# Mutating a nanobody against a hotdog fold thioesterase

The starting design was a 120-residue nanobody (VHH) modelled against a hotdog fold thioesterase from Bacteroidota, where it lay across a strand, a helix and the loop after that helix. All structures and binding changes here came from computation, not experiment.

Target sequence: MNALIAGTLMESLGIIFTEYREGYICATMPVDARTKQPAGLLHGGASAALAESLGSMGSLALIDREKQSIVGIEINASHVRKVSEGFVTGQAELIARSTKLHVWQIRIIDEKSRLVCLSRLSVMVIDKKH

Starting nanobody: DVQLVESGGGLVQPGGSLRLSCAASGDISNAFGVGWYRQAPGKQRELVATIFIGGYIKYADSVKGRFTISRDNAKNTVYLQMNSLRPEDTAVYYCNALFVYGAGSQEDYWGQGTLVTVSS

Here is the predicted structure of the unmutated complex.
């Protein structure tokens, strides 16, 4: 399993999905006590959790949930801008898709649409049979 | 807690039309996806149509151009207009609402189903 327990962590961080279409998913996350590091800035780990949540949910919506499930296998994140208040918006685009692998690119932006974090998530599609 | 109740199924001749309704007891306006699945005898349940959060609609290829999904938020109801029905559309049709909560899970709610029979 990946290092984050999606649903529970999403509630703790205040992540709210706002849009889905095939190959695109979008969510917001507050920059407040739930998501800040001690210095009062958005924690890079919170940004990574938002990215993971977006790609995982985007992949779940693409598969046949009756027969398949998904598991995140790798995430990277480059943190390029500090944010101390308000909200960030995560925008995930599917950049590669095969029968067993989805690769998402996630852009997390601030309220002025400036890049805060760029992330890539690899998701493996697995069959439910045993 | 959400309960979904389908209605509008019945017997119809090939080429005919039916309109299915799904009334929800709880608010489904914030569901990640609401839609319809169907299960024919001896087959696996399959997606028919879904309205996703933000308004994007996806149809199964087999029904595209013949079926139209819509919703009425004031009535908390989802509809499926089925035109140009074929014998292979015969199935039990289920309403589904998918929620994604920070409370730890995605949850699917399902109705009990409504039977559509298209006689040959």
């Amino acid at each position: 399993m990946n290092a984050l327990i999606a649903g529970t962590l999403m509630e703790s961080l205040g992540i709210i999905f706002t849009e889905y279409r095939e190959g695109y998913i979008c969510a917001t996350m507050p920059v407040d006590a739930r998501t800040k590091q001690p210095a009062g800035l958005l924690h890079g780990g919170a940004s990574a959790a938002l990215a993971e949540s977006l790609g995982s949910m985007g992949s779940l919506a693409l598969i046949d949930r009756e027969k398949q499930s998904i598991v995140g296998i790798e995430i990277n994140a480059s943190h390029v801008r500090k944010v101390s208040e308000g909200f960030v918006t995560g925008q995930a685009e599917l950049i590669a898709r095969s029968t067993k692998l989805h690769v998402w690119q996630i852009r997390i932006i601030d309220e002025k649409s400036r890049l805060v974090c760029l992330s890539r998530l690899s998701v493996m599609v697995i069959d439910k049979k045993h | 807690d959400v309960q979904l109740v389908e209605s509008g199924g019945g017997l119809v001749q090939p080429g005919g039309s039916l309109r299915l309704s799904c009334a929800a007891s709880g608010d489904i306006s914030n569901a990640f996806g609401v839609g319809w699945y169907r299960q024919a005898p001896g087959k696996q349940r399959e997606l028919v149509a879904t309205i996703f959060i933000g308004g994007y609609i996806k149809y199964a290829d087999s029904v595209k151009g013949r079926f139209t999904i819509s919703r009425d938020n004031a009535k908390n109801t989802v509809y499926l207009q089925m035109n140009s029905l074929r014998p292979e559309d015969t199935a039990v049709y289920y309403c589904n609402a998918l929620f994604v909560y920070g409370a730890g899970s995605q949850e699917d709610y399902w109705g009990q189903g409504t039977l559509v029979t298209v006689s040959s």

Numbering runs sequentially along each chain and follows no antibody scheme. In CDR2, F52 and Y56 rested against target Y20, with Y56 also reaching target R21 and E22. Binder I53 lay over target T18 and E19 and formed a backbone-to-backbone hydrogen bond with target Y20. F32 in CDR1 covered target F17, Y20, I25 and M57, sharing part of this hydrophobic patch with V100 in CDR3.

Also in CDR3, Q106 met target L60, while L98 leaned on target R65 and D108 formed a salt bridge with it. From the framework, Y37 hydrogen-bonded to target R65, R45 paired with target E66, and Q44 both hydrogen-bonded to and lay against target K67.

Each round mutated the best design so far, called the parent sequence.

## Round 1: F52->I

F52->I in CDR2 was predicted to impair binding severely. The phenylalanine had rested against target Y20, and the variant could not be placed reliably on the target. A smaller, branched side chain may be a poor substitute for contact between aromatic rings.

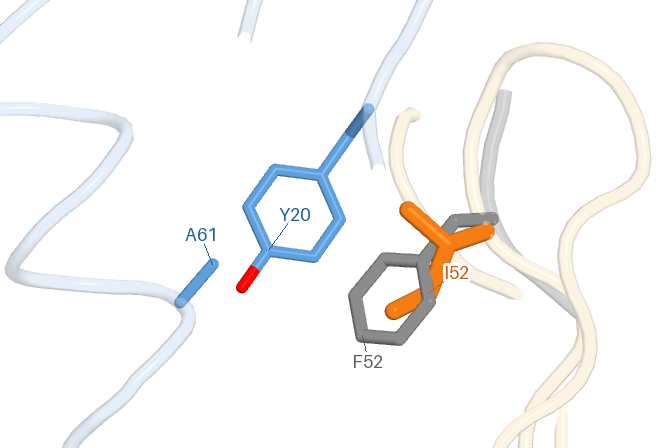
F52->I laid onto the earlier pose near target Y20 and A61, with the old side chain gray, the new one orange and target residues blue. The close-ups each come from a single predicted structure, whose polar contacts are dashed; the discussion ignores those that don't recur across predictions.

## Round 2: I53->Q and Q106->I

With I53->Q in CDR2 and Q106->I in CDR3, predicted affinity fell sharply. No dependable pose emerged to show what became of the contacts with target T18, E19, Y20 and L60. Glutamine may suit the strand pairing less well than beta-branched isoleucine, but either mutation could have been responsible.

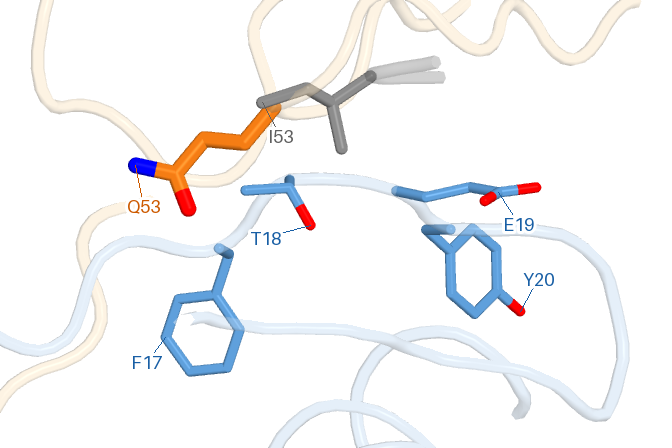
I53->Q beside target F17, T18, E19 and Y20.

## Round 3: F32->Y and L98->Y

Combining F32->Y in CDR1 with L98->Y in CDR3 was predicted to be highly damaging. F32 had occupied the hydrophobic patch and L98 had touched target R65, but the variant's placement was too uncertain to assign new contacts. Burying a hydroxyl without a partner is costly and could have mattered at either site.

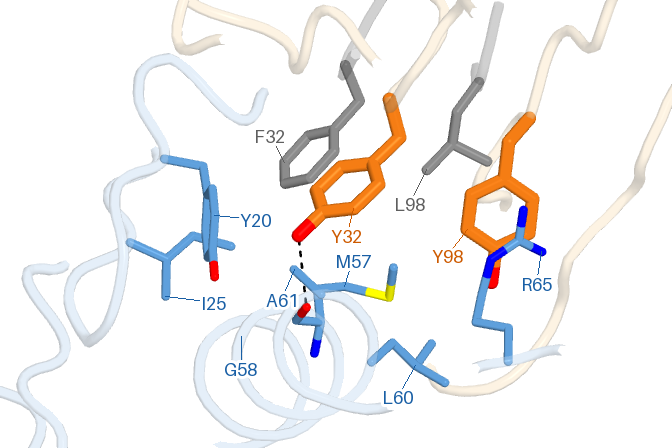
F32->Y and L98->Y among target Y20, I25, M57, L60, A61 and R65.

## Round 4: I53->H and D108->G

The variant carrying I53->H in CDR2 and D108->G in CDR3 was predicted to bind far worse. It gave no trustworthy pose. Glycine cannot keep the salt bridge to target R65, and histidine may fit poorly over target T18 and E19, though the two effects could not be separated.

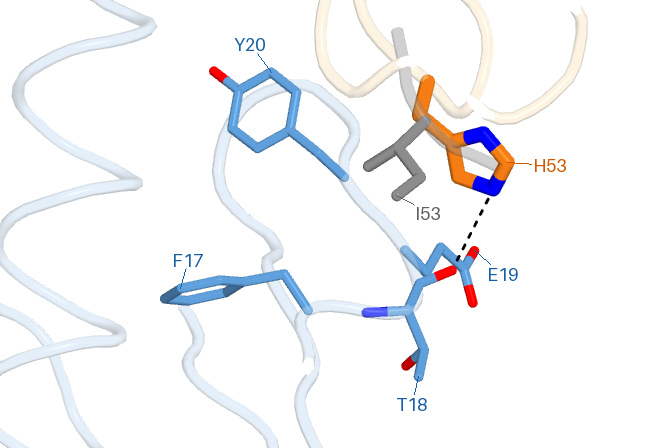
I53->H alongside target F17, T18, E19 and Y20.

## Round 5: K58->W and Q106->P

K58->W in CDR2 and Q106->P in CDR3 were together expected to reduce affinity greatly. Tryptophan only grazed target E22, as lysine had, and proline kept the contact with target L60, so the contacts did not explain the loss. Proline may have strained the loop's backbone. The starting design remained the parent sequence.

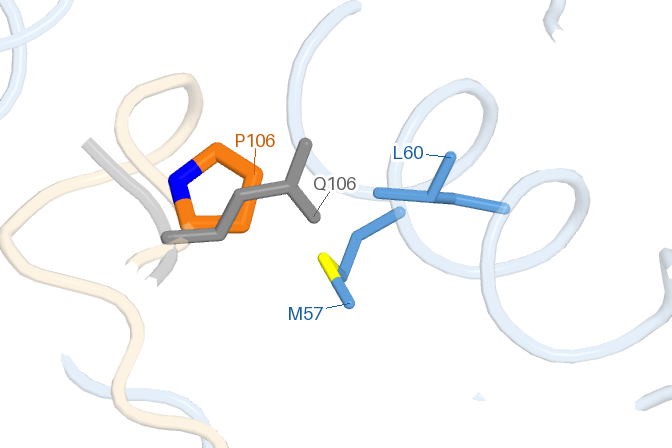
Q106->P near target M57 and L60.

## Round 6: L98->F and Q106->W

The CDR3 mutations L98->F and Q106->W were predicted to improve binding, and both entered the parent sequence. F98 kept the contact with target R65 and added target A61, while W106 kept target L60 and added target R65. Elsewhere, binder F32 lost target M57, and binder Y37 lost its hydrogen bond to target R65.

The larger rings plausibly covered the helix better and offered flat faces to the arginine, outweighing those losses. Neither mutation was tested alone, so the gain belonged to the pair.

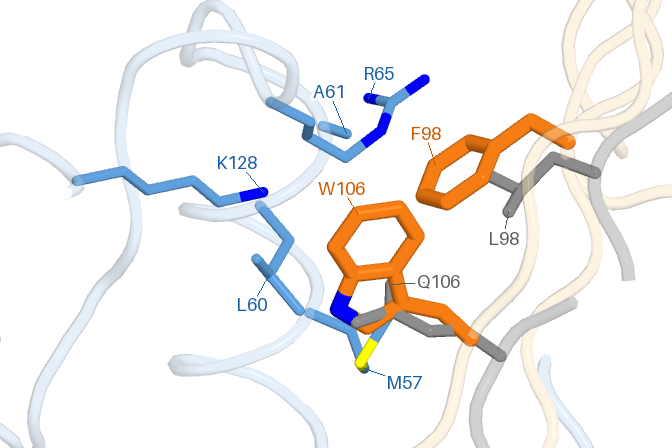
L98->F and Q106->W with target M57, L60, A61, R65 and K128.

## Round 7: F32->I and Y56->E

Predicted affinity fell steeply with F32->I in CDR1 and Y56->E in CDR2. I32 still touched target F17 and Y20 but no longer I25, and E56 retained target R21 but not Y20. Glutamate might seem a good neighbor for arginine, yet removing both rings probably left the area around target Y20 poorly covered. New contacts from binder N30 to target N2 and binder F98 to target L60 did not compensate.

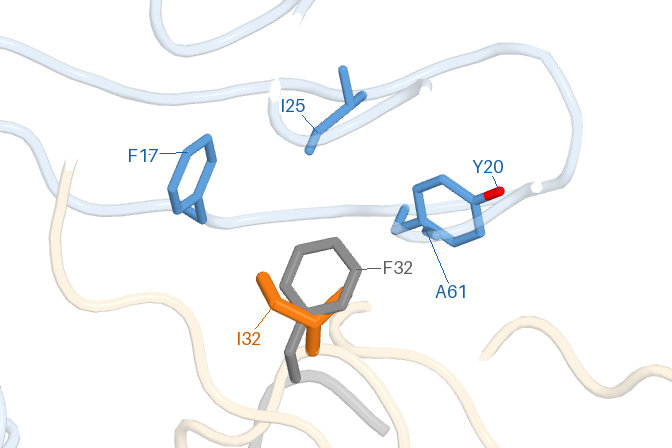
F32->I with target F17, Y20, I25 and A61.

## Round 8: G54->L

G54->L in CDR2 was predicted to be very damaging. Leucine pressed against target T18 and E19, which glycine had only skimmed, but the nanobody shifted. Binder F32 traded target F17 for M57, and binder I53 lost target T18, although CDR3 gained contacts with target L60 and S69. The added bulk apparently disturbed the fit along the strand.

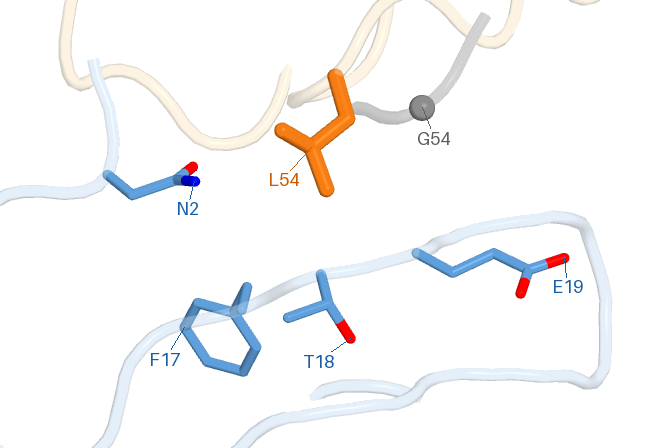
G54->L near target N2, F17, T18 and E19.

## Round 9: N30->L

N30->L in CDR1 was predicted to be tolerated, without a clear benefit, and was not kept. Asparagine had no stable partner, whereas leucine reached target M1. Binder F98, F99 and Y101 also gained target M57, M1 and L4, respectively. Most of this new contact involved the target's N-terminus, which may be too mobile to offer much.

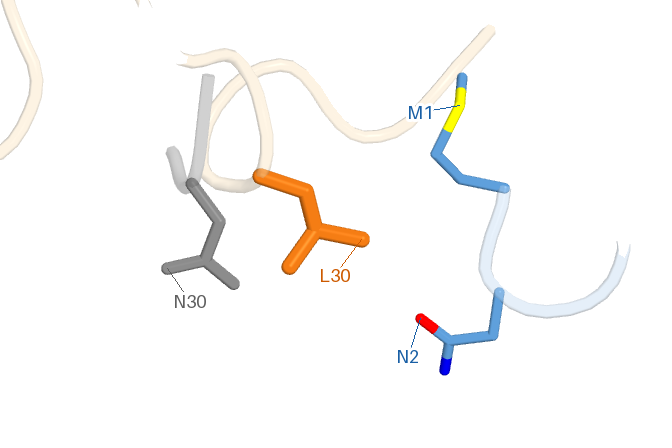
N30->L next to target M1 and N2.

## Round 10: S105->R

Predicted affinity held level after S105->R in CDR3, so the parent sequence kept its serine. Arginine lay against target T8, which serine had scarcely reached. It found no salt bridge, and the extra contact may only have offset the cost of ordering a long side chain.

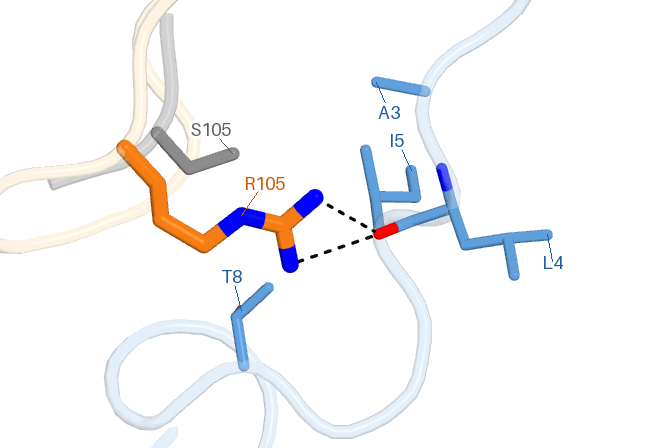
S105->R with target A3, L4, I5 and T8.

## Round 11: A103->N

A103->N in CDR3 was expected to enhance affinity and was carried into the parent sequence. Alanine had lightly brushed target S53, S56 and M57. After a shift in pose, asparagine sat just as loosely by target M10 and E11, and binder F98 gained target L60.

The asparagine's own contacts hardly explained the gain. A polar residue here may have favored a loop arrangement that seated F98 better on the helix.

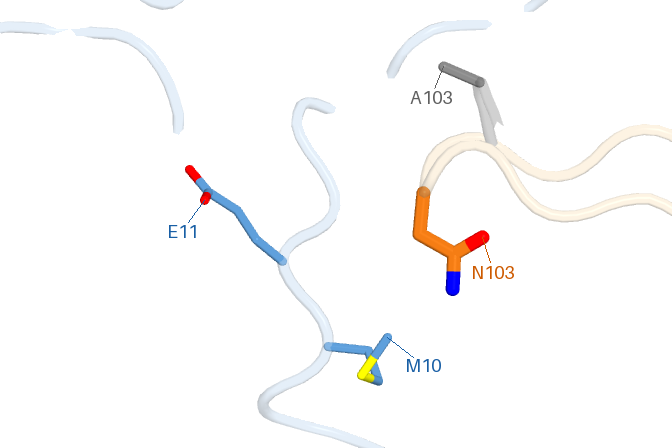
A103->N near target M10 and E11, with the old binder laid onto the new pose.

## Round 12: G33->S and S105->L

G33->S in CDR1 with S105->L in CDR3 was predicted to impair binding heavily. Neither position had a stable target partner in the parent sequence. S33 still had none, and L105 merely brushed target T8. Binder Y101 gained target L4, while binder Q44 stopped lying against target K67. These modest changes did not account for the loss, though a side chain at position 33 might have disturbed neighboring F32.

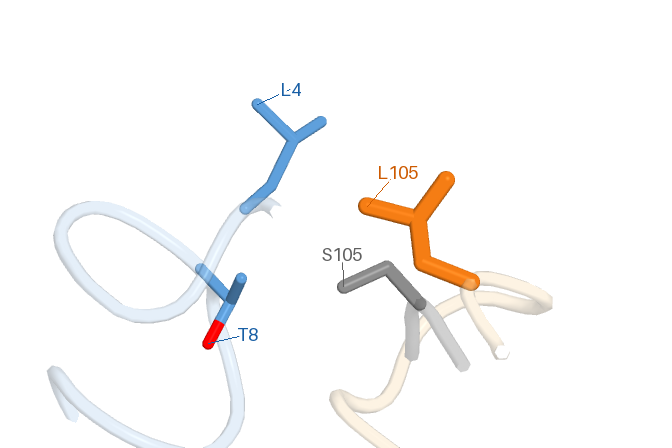
S105->L beside target L4 and T8.

## Round 13: F99->I and G102->R

With F99->I and G102->R in CDR3, the nanobody was predicted to bind about as well as before, and neither was retained. Position 99 stayed out of regular contact, while position 102 exchanged faint contacts with target I15 and S53 for faint ones with target M10 and E11.

Binder N103 gained a backbone hydrogen bond to target T8, and binder F32 regained target M57. These gains may have been cancelled by packing lost between binder Q44, Y56 and F98 and target K67, Y20 and L60, respectively.

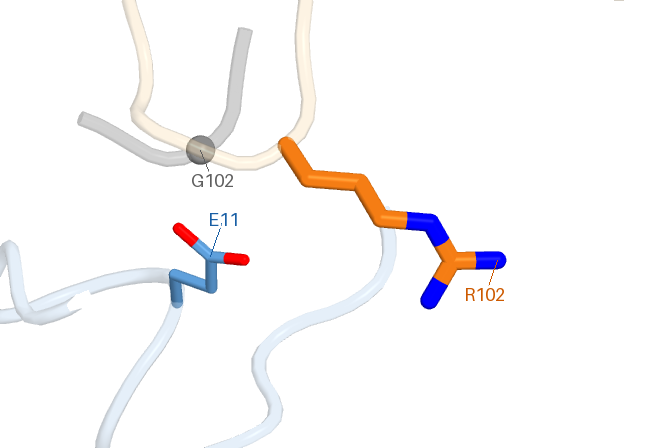
G102->R near target E11, with the old binder laid onto the new pose.

## Round 14: S105->L

On its own, S105->L in CDR3 was expected to reduce affinity. Leucine made only glancing contact with target L4 and T8, where serine had made no lasting contact. Binder Y101 gained target I5 and a backbone hydrogen bond to target T8, and binder N103 reached target L9, to no net benefit.

An exposed hydrophobic side chain may have been the cost, consistent with arginine being tolerated earlier. The loss was smaller than in round 12, suggesting that G33->S had added harm there.

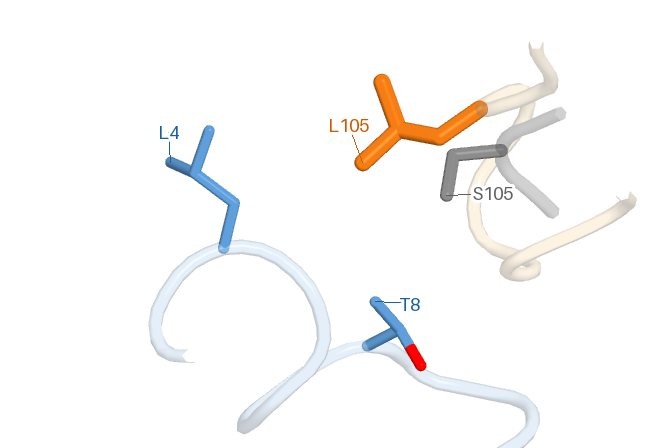
S105->L with target L4 and T8.

## Round 15: F32->I and G102->L

Pairing F32->I in CDR1 with G102->L in CDR3 gave a variant predicted to bind much worse. Leucine made fuller contact with target I15 than glycine had, but I32 kept only target F17, losing Y20 and I25. Binder Y56 also came away from target Y20. The resemblance to round 7 pointed to the missing ring, although F32->I was never tested alone.

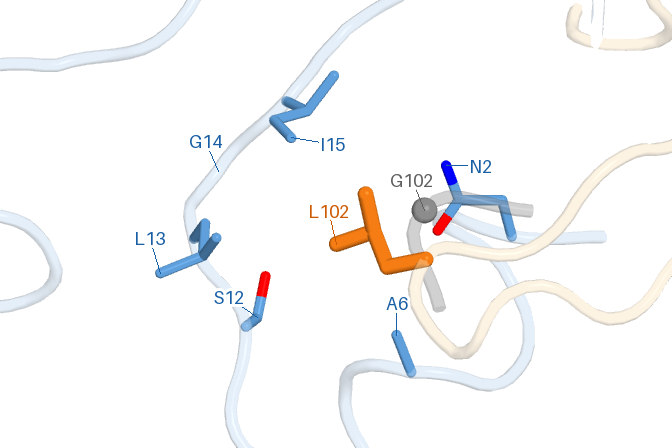
G102->L among target N2, A6, S12, L13, G14 and I15.

## Round 16: F99->I

F99->I alone in CDR3 left predicted affinity essentially unchanged and was not adopted. Neither side chain engaged the target consistently, which probably explained the indifference. Binder F32 regained target M57, while binder Q44 lost its packing against target K67.

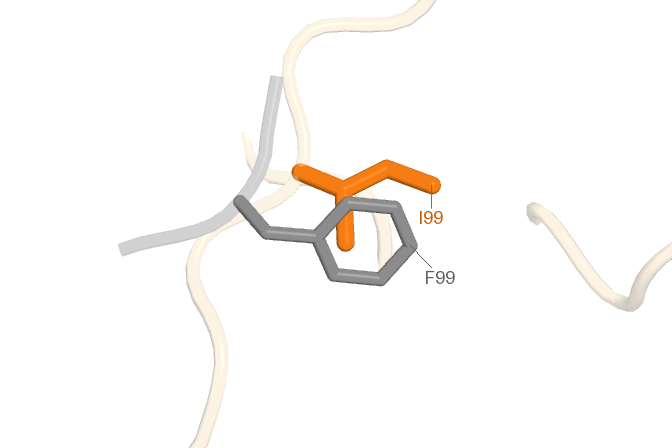
F99->I, with no target residue close enough to be drawn.

## The final design and what the target favors

The best design came from round 11 and carried L98->F, A103->N and Q106->W. It was predicted to bind far better than the start, with a confidently modelled interface that also included a salt bridge from binder K58 to target E22.

Final nanobody: DVQLVESGGGLVQPGGSLRLSCAASGDISNAFGVGWYRQAPGKQRELVATIFIGGYIKYADSVKGRFTISRDNAKNTVYLQMNSLRPEDTAVYYCNAFFVYGNGSWEDYWGQGTLVTVSS

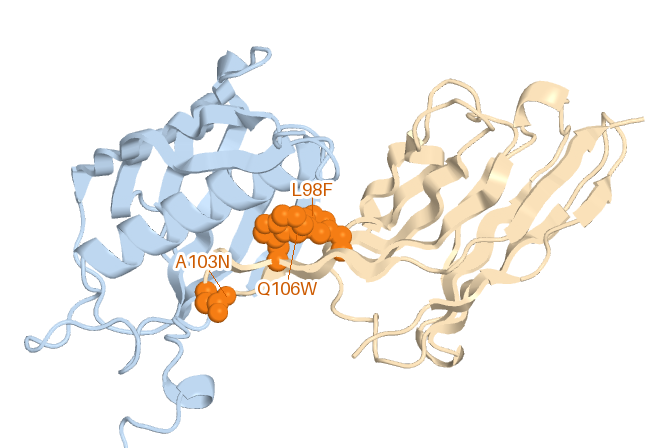
The whole final complex, with the target pale blue, the binder pale orange and the side chains that differ from the start as orange spheres.

The predictions favored aromatic side chains in two areas: binder F32, F52 and Y56 around target Y20, and binder F98 and W106 over target L60, A61 and R65. Binder I53 paired with the target strand, and binder V100 covered target F17 and M57. Complementary charges framed these areas, with binder K58, R45 and D108 meeting target E22, E66 and R65, though their individual worth was not isolated. Asparagine was preferred to alanine at binder position 103, probably for an indirect reason.

The predictions argued against replacing F52 with isoleucine, adding bulk at G54 or placing leucine at position 105 of the binder. Evidence from paired mutations also cautioned against changing its F32, G33, I53, Y56 or D108. Binder positions 30 and 99 accepted the substitutions tried, and extra contact with the target's N-terminal stretch brought no predicted gain.